# Editing a nanobody against a bacterial transferase

The starting design is a 112-residue nanobody set against strands and loops of a transferase from Pseudomonadota.

Target sequence: MKASLRRRLWQPVKMLVSRLWGTRMVGGFVRGDGTWLPHTRLSNTTVVFARERLDVGDHVFIGHFSVLDATYGLRIGEGCQIGFFTGIFTHSSHAAIRLYGREYVRVPEKKAYFTAPVDIGDYCFVGAHATLLPGTRLGRGSIVSAYSLVSGEHPDFAILAGQPAKVVGDTRRMDERLLREHPELMPFYEAWAGGLPGALMAADAAAETVAPPMPSPTAPTSTARSGPSSASPTTPSSSP

Starting nanobody: EVQLVESGGGLVQAGGSLRLSCVASGIKKLSDFMAWYRQPPGNERDWVATINRRWTIYADSVKGRFTVSRDNAKNTLYLQMNSLEPEDTATYYCWDFARRIWGQGTLVTVSS

Predicted starting complex, target first:
């Protein structure tokens, strides 16, 4: 048997064996309260502080090389995807280390020690290298663009970008256009989102009957640009 | 429709105590993950305490003075507030993490 054919025949076996010994995201996750989440996946390269205080929903993906600080409570809603190299923090000692100096490690209850829970709504996407500071609250269906620094409270369906992050768009505009192209997905979207606003639905119906070229809306997750597809149609359009 | 209704607020002198209630209607059981927040006059909403089946966590400003508890038979979340200070003056809200709903709020005023 030729050496290349032998290697080709053995490659599936090598791949299977390597999965048994390597780093992996095993399906399933046991939440801190003991609940089994069969569809939630956590990378073994991600560090979770105070795991018992992490309230994560099912169907969640938490990517590689991230830090999840649940010390003061962290909720991650159903269906979220947390990108690689993210940081989510519920406390900060940045002032206390200066005020206490060498006494910092000896004082159990510290003044100027900032703590607050983080709350991430259902079906959010947190882009790679994003950082969520203590007290951050993301509304459901939101996107945090890559490299964003997020603090404070933000509405449902927000697209957040920047350092500090600001709301730069609404995920429902892109989702409306995609659902017109793929109407069979509407029941799945409505199951968690509750439907699109009536004004958007009315505009969609009118656009479908006319079918003009579609302007490019807000970029999808992370830093994607509205490239050539934003080339200025002057009328509403539903073309992806 | 699911609603959260807070009650038990009022005027109290510094050093006094109040017990707030948050009653859930339109559902059979409170969510496991619930919280109390407060909004001082003219300020942003501050986190006070969180309760889950296995643990409770308090903000440092209220630790040792406030206690969160729940009665699942009555669909009620409680906040026992002891040793009240004027800085505790705020409208107090309960929050349901899973359903993402706020209560209407109950005003607590602590006089010096």
């Amino acid at each position: 048997m030729k050496a290349s054919l032998r290697r080709r025949l053995w490659q599936p076996v090598k791949m299977l064996v390597s999965r048994l010994w390597g780093t992996r995201m095993v399906g399933g996750f046991v939440r801190g309260d003991g609940t089994w989440l069969p569809h939630t996946r956590l990378s073994n390269t991600t560090v979770v502080f105070a795991r018992e205080r992490l309230d994560v929903g099912d169907h969640v993906f938490i990517g590689h090389f991230s830090v999840l600080d649940a010390t003061y409570g962290l909720r991650i809603g159903e269906g979220c995807q947390i990108g690689f190299f993210t940081g989510i923090f519920t406390h900060s000692s940045h002032a206390a280390i200066r005020l206490y100096g060498r006494e910092y490690v000896r004082v159990p209850e510290k003044k100027a020690y900032f703590t607050a829970p983080v709350d991430i709504g259902d079906y959010c996407f947190v882009g790679a290298h994003a950082t969520l500071l203590p007290g951050t609250r993301l509304g459901r269906g939101s996107i945090v663009s890559a490299y964003s620094l997020v603090s404070g409270e933000h509405p449902d369906f927000a697209i957040l970008a920047g350092q500090p992050a600001k709301v730069v768009g609404d995920t429902r505009r892109m989702d409306e256009r995609l659902l017109r192209e793929h109407p069979e997905l509407m029941p799945f979207y409505e199951a968690w989102a509750g439907g699109l606003p009536g004004a958007l639905m009315a505009a969609d119906a009118a656009a479908e009957t006319v079918a003009p070229p579609m302007p490019s809306p807000t970029a999808p997750t992370s830093t994607a640009r509205s490239g050539p597809s934003s080339a200025s149609p002057t009328t509403p359009s539903s073309s992806p | 429709e699911v609603q959260l209704v807070e009650s038990g607020g009022g005027l109290v002198q510094a050093g006094g105590s109040l017990r707030l209630s948050c009653v859930a209607s339109g559902i059979k059981k409170l969510s496991d993950f619930m919280a109390w927040y407060r909004q001082p006059p003219g300020n942003e909403r501050d986190w006070v305490a969180t309760i889950n089946r296995r643990w409770t966590i308090y903000a440092d400003s209220v630790k040792g003075r406030f206690t969160v508890s729940r009665d699942n038979a009555k669909n009620t979340l409680y906040l026992q507030m002891n040793s009240l200070e004027p800085e505790d003056t705020a409208t107090y809200y309960c929050w349901d993490f899973a359903r993402r709903i706020w209560g209407q709020g109950t005003l607590v005023t602590v006089s010096s």

Numbering runs sequentially along each chain, without an antibody scheme. All structures and binding outcomes here are computed, and none is measured.

The nanobody's CDR1 holds F33 against target D55 and R75, while CDR2 meets target D33, E52, R53 and Y72. In CDR3, F97 rests on target R75 and D119, and R100 forms a salt bridge with D119. Framework residues also take part: W47 covers target Y72, A116 and P117, while Y37 and W102 meet target R137.

Every edit is to the nanobody. Each candidate is built from and compared with the template, the best design so far.

## 1. F97L and R100E

What do F97L and R100E do in CDR3? The modelled interaction gets much weaker, with no reliable placement. The template's ring against target R75 and D119 is gone, and an acid replaces the arginine paired with D119. Either change could be responsible.

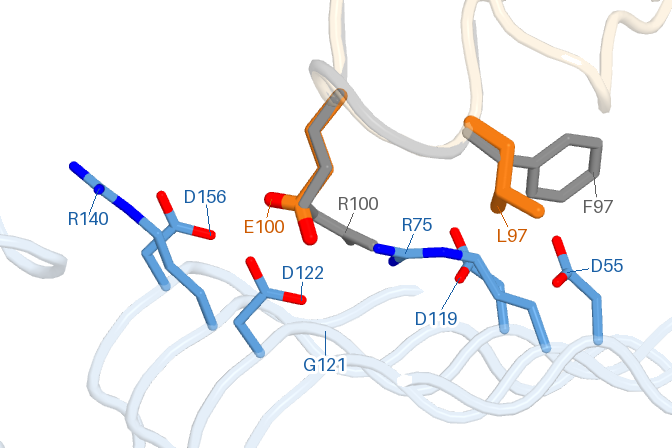
F97L and R100E overlaid on the earlier pose near target R75 and D119, with old side chains gray, new ones orange and target residues blue. Dashes in these pictures mark polar contacts in a single prediction; a bond that most other predictions lack is treated as absent in the text.

## 2. F97Q

How does F97Q fare alone? It is predicted to bind far worse, and its position is uncertain. Glutamine can still offer a backbone hydrogen bond to target R75, so the missing aromatic face probably matters.

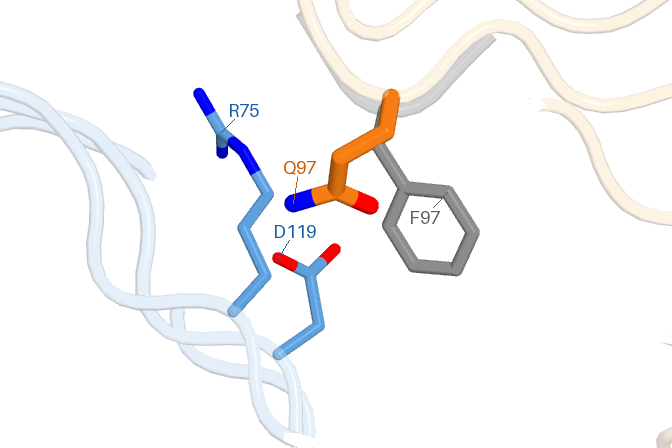
F97Q overlaid on the earlier pose beside target R75 and D119.

## 3. F97D

And F97D? The predicted effect is strongly negative, again without a dependable pose. Aspartate could pair with target R75, but it would also neighbour acidic D119 and cannot cover the surface that the ring does.

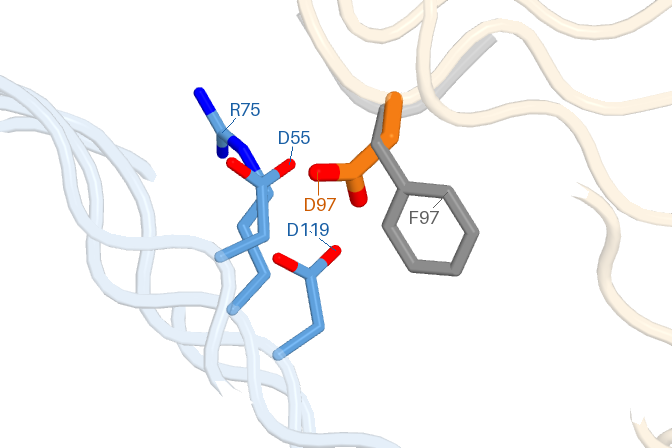
F97D overlaid on the earlier pose among target D55, R75 and D119.

## 4. R53Y and R100I

What follows from R53Y in CDR2 with R100I in CDR3? This is a much poorer predicted binder, with no trustworthy placement. Neither new side chain can keep the old salt bridges, to target D33 and D119 respectively, but their effects cannot be separated.

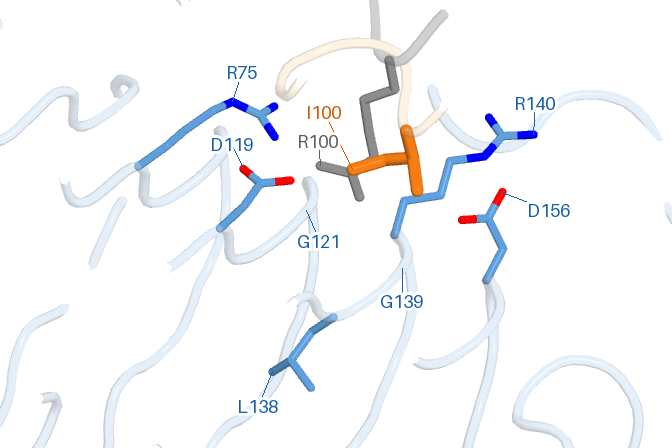
R100I near target R75, D119 and L138.

## 5. D32R and R54G

What about D32R in CDR1 with R54G in CDR2? The modelled interaction gets much stronger, and this becomes the template. The old aspartate sits near acidic target D33. The arginine instead pairs with target D55 and lies along R31, despite their like charge. G54 gives up its contacts with target D33, while binder F33 gains target G73 and L74, and binder R100 gains a salt bridge to E153. The charge reversal is a plausible cause, though it is not isolated.

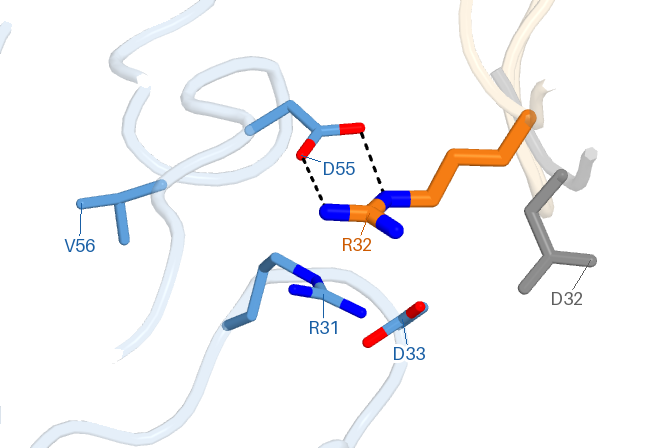
D32R among target R31, D33, D55 and V56.

## 6. F33M

How does F33M affect CDR1? It is predicted to be beneficial and is carried forward. Methionine keeps phenylalanine's contacts with target D55, G73 and R75 but loses L74. A flexible chain may fit more comfortably, though the contacts alone do not explain the gain.

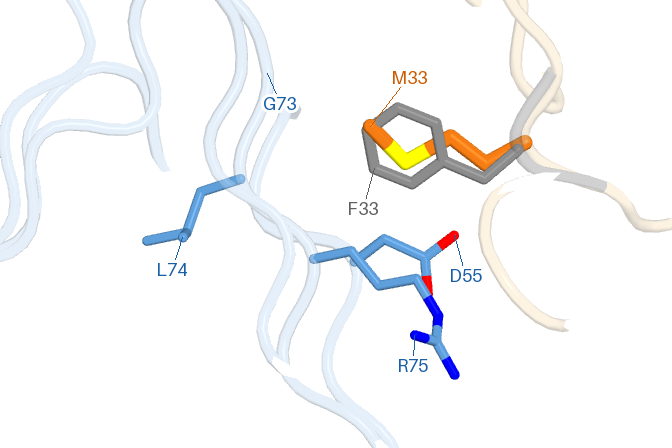
F33M beside target D55, G73, L74 and R75.

## 7. R99H and R100Q

What happens with R99H and R100Q in CDR3? The pair is predicted to be roughly neutral, so the template stays. Position 99 makes no lasting contact either way. Q100 loses salt bridges to target D119, E153 and D156, but hydrogen-bonds to D119 and the backbone of L138 and R140. A neutral polar group seems sufficient here.

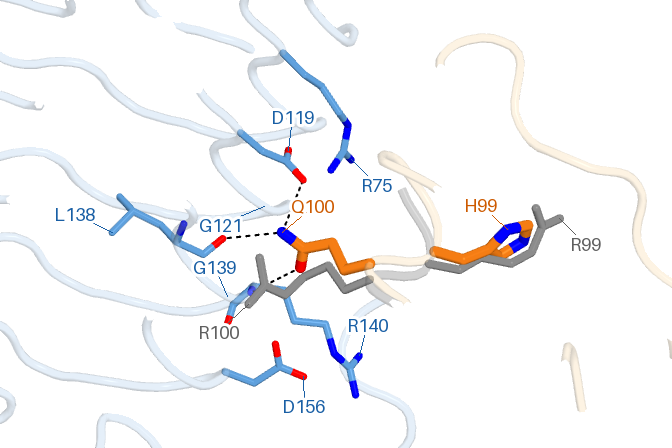
R100Q and R99H, with target D119, L138, R140 and D156.

## 8. R32K and Y58L

How do R32K and Y58L fare? The candidate is predicted to bind much worse. Lysine keeps the charge but loses arginine's hold on target R31 and D55, while CDR2 position 58 only grazes target Y72 before and after. This suggests that arginine's flat end supplies something charge alone does not, although Y58L may contribute.

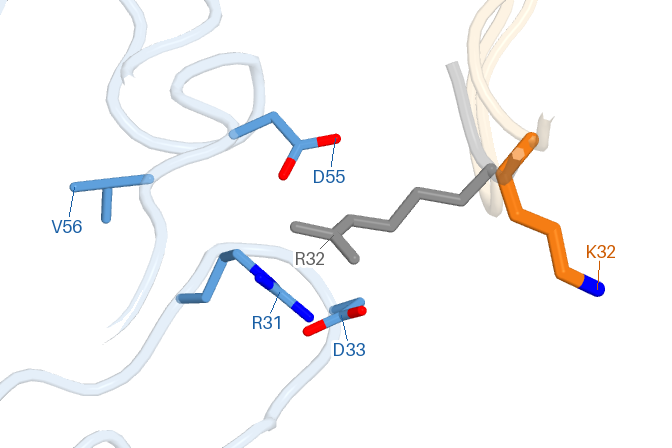
R32K near target R31, D33 and D55.

## 9. M33K, R53H and W55Y

What is the effect of M33K, R53H and W55Y together? They are predicted to be strongly deleterious, leaving the pose unresolved. Lysine brings positive charge toward target R75, histidine is unlikely to keep the salt bridge to target D33, and tyrosine offers less surface than tryptophan to target R53 and G73. No single edit can be blamed.

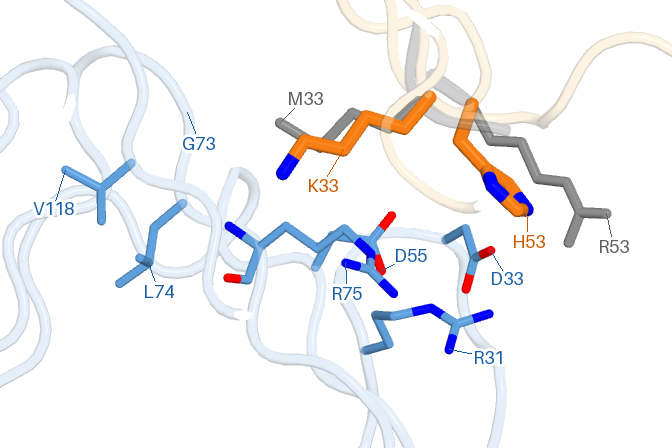
M33K and R53H overlaid on the earlier pose near target R31, D33, D55 and R75.

## 10. R53T, R99H and R100Q

What if R53T accompanies R99H and R100Q? This is a better predicted binder and becomes the template. The latter two edits are about neutral in candidate 7, so R53T makes the difference in this background. Threonine still touches target D33, giving up the salt bridge but removing a positive charge near target R31, which may explain the gain.

Q100 bonds to the backbone of target L138 and R140, and H99 stays free. Binder Y37, W95 and F97 gain hydrogen bonds to target R137, D119 and R75 respectively.

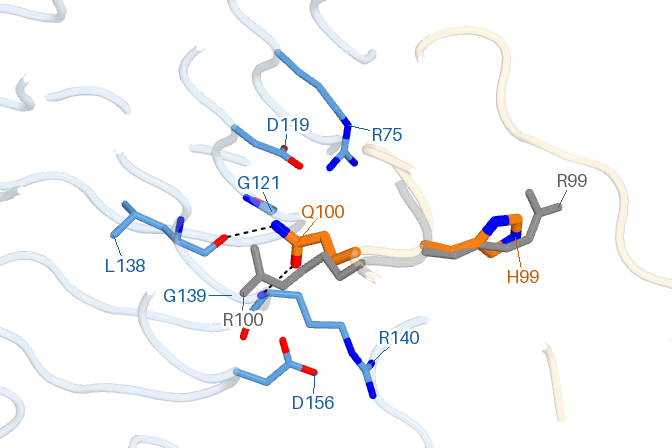
R100Q and R99H, with target R75, D119, L138 and R140.

## 11. I57A and A98G

What comes of I57A in CDR2 and A98G in CDR3? Predicted binding is essentially unchanged, and the template stays. Alanine gives up most of isoleucine's contact with target R53 and Y72, while position 98 only brushes target R75 in either form. Binder W55 loses its bond to target E52, and binder Q100 gains contact with D119. Bulk at 57 appears dispensable.

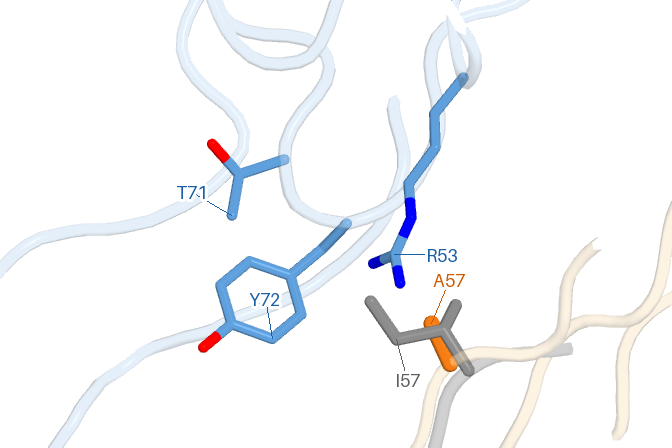
I57A beside target R53, T71 and Y72.

## 12. I57D, A98G and Q100R

How about I57D, A98G and Q100R? The predicted effect is negative. New salt bridges join D57 to target R53 and R100 to target D119, but R100 also sits near positive target R75 and lacks glutamine's bond to R140. G98 remains peripheral, while binder F97 and W102 lose contact with target P117 and E153 respectively. The new charges may cost more than their pairing returns.

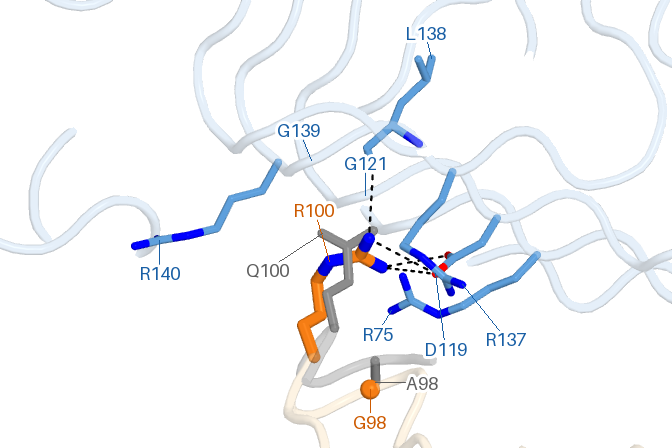
Q100R and A98G near target R75, D119, L138 and R140.

## 13. R32I and F97A

What do R32I and F97A do? The modelled interaction gets far weaker, and no convincing pose emerges. Isoleucine cannot form the salt bridge to target D55, and alanine removes the ring from target R75, P117 and D119. The latter loss fits the earlier results at 97, though both may matter.

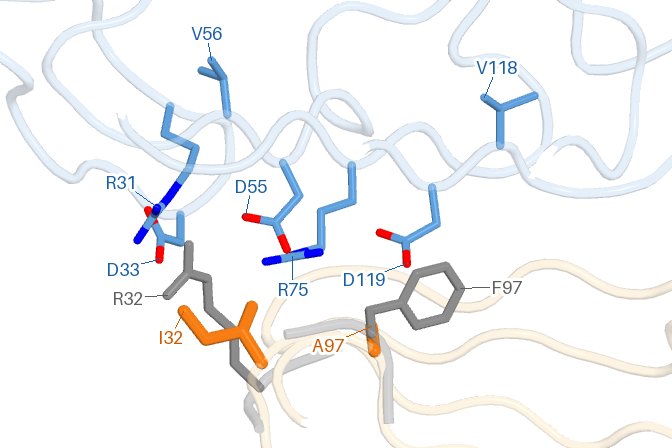
F97A and R32I, with target R31, D55, R75 and D119.

## 14. R32Y, T50V and I57W

Where do R32Y, T50V and I57W lead? The combination is predicted to bind about as well, so the template is kept. Y32 loses the salt bridge but lies against target R31, D33 and D55. In CDR2, V50 remains marginal, while W57 keeps target R53 and Y72 and adds G73 and a hydrogen bond to Y72's backbone. A flat group at 32 may substitute for arginine, or gains elsewhere may offset a loss.

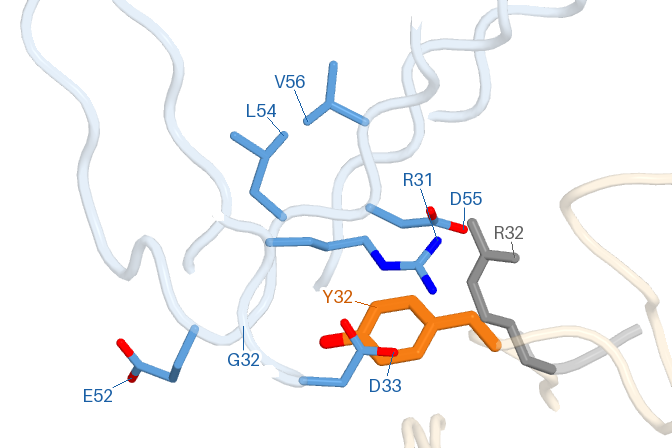
R32Y among target R31, D33, E52 and D55.

## 15. R32K, F97I and A98R

What results from R32K, F97I and A98R? They make a far poorer predicted binder that cannot be placed reliably. The arginine at target D55 and the ring at target R75 are both replaced, and R98 may bring like charge near R75. Any of these could contribute.

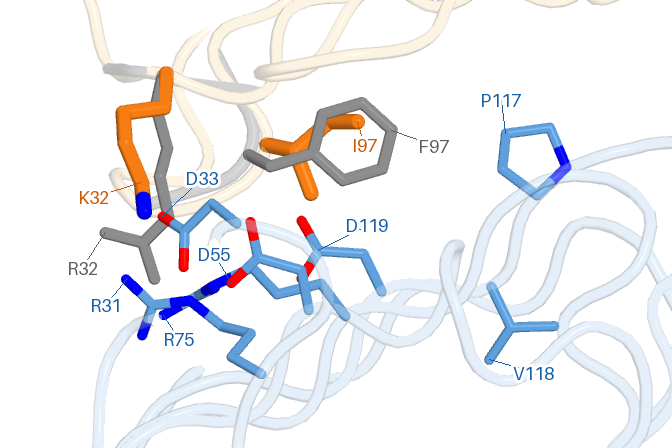
F97I and R32K overlaid on the earlier pose near target D55, R75, P117 and D119.

## 16. N52G and Y58S

How does CDR2 respond to N52G and Y58S? The predicted effect is about neutral, and neither edit is kept. Glycine drops asparagine's hydrogen bond to target D55, and serine skims target Y72 as tyrosine does. Binder R32 and M33 gain contact with target R31 and L74 respectively, perhaps compensating.

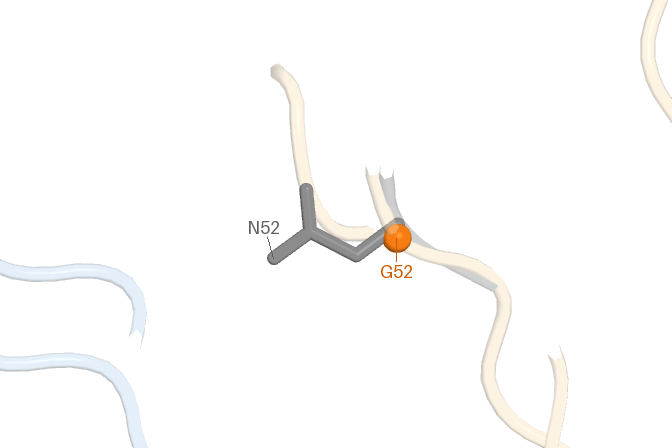
N52G, with the earlier binder overlaid on the new pose.

## 17. N52Q and A98H

What about N52Q and A98H? The pair is predicted to bind worse. Glutamine preserves the hydrogen bond to target D55, and histidine stays at the edge of target R75. Binder R32 gains contact with target R31, and binder W102 loses some with E153, but these shifts do not clearly explain the decline.

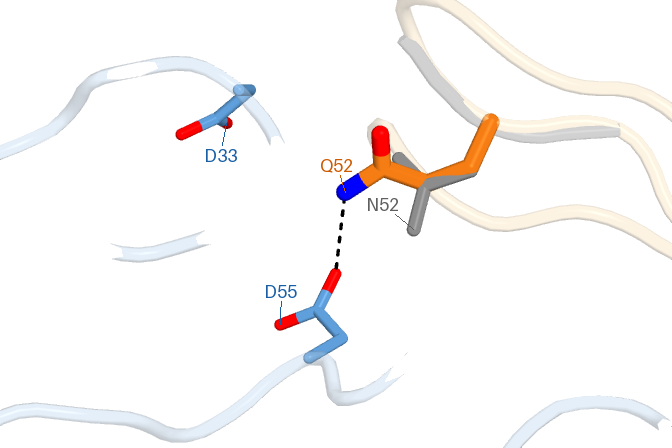
N52Q near target D33 and D55, with the earlier binder overlaid on the new pose.

## What the target wants

The best design is candidate 10, carrying D32R, F33M, R53T, R54G, R99H and R100Q. It is predicted to bind far better than the start, with a confidently modelled interface.

Final nanobody: EVQLVESGGGLVQAGGSLRLSCVASGIKKLSRMMAWYRQPPGNERDWVATINTGWTIYADSVKGRFTVSRDNAKNTLYLQMNSLEPEDTATYYCWDFAHQIWGQGTLVTVSS

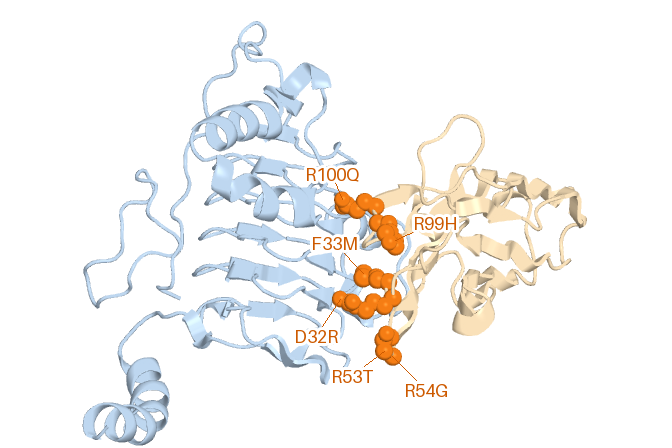
The final complex, with the target pale blue, the nanobody pale orange and side chains that differ from the start as orange spheres.

The predictions favor keeping binder F97 against target R75, P117 and D119, since every candidate replacing it fares far worse. Near target R31 and D55, they favor arginine at binder 32, with tyrosine tolerated in one combination, and flexible methionine at 33. Binder 53 suits a small, neutral threonine beside target D33. Binder 100 suits a hydrogen-bond donor for the backbone around target L138, and needs no charge.

Binder Y37, W47, W55, W95 and W102 supply aromatic surface and hydrogen bonds around these positions, though none is tested alone. Positions 50, 57, 58 and 99 appear more forgiving, and the hydrogen bond from 52 seems optional.

The predictions argue against losing the ring at 97 and, less certainly, against lysine at 32 or 33 and acidic or purely hydrophobic residues at 100. On this mixed-charge surface, an added salt bridge does not by itself promise better predicted binding.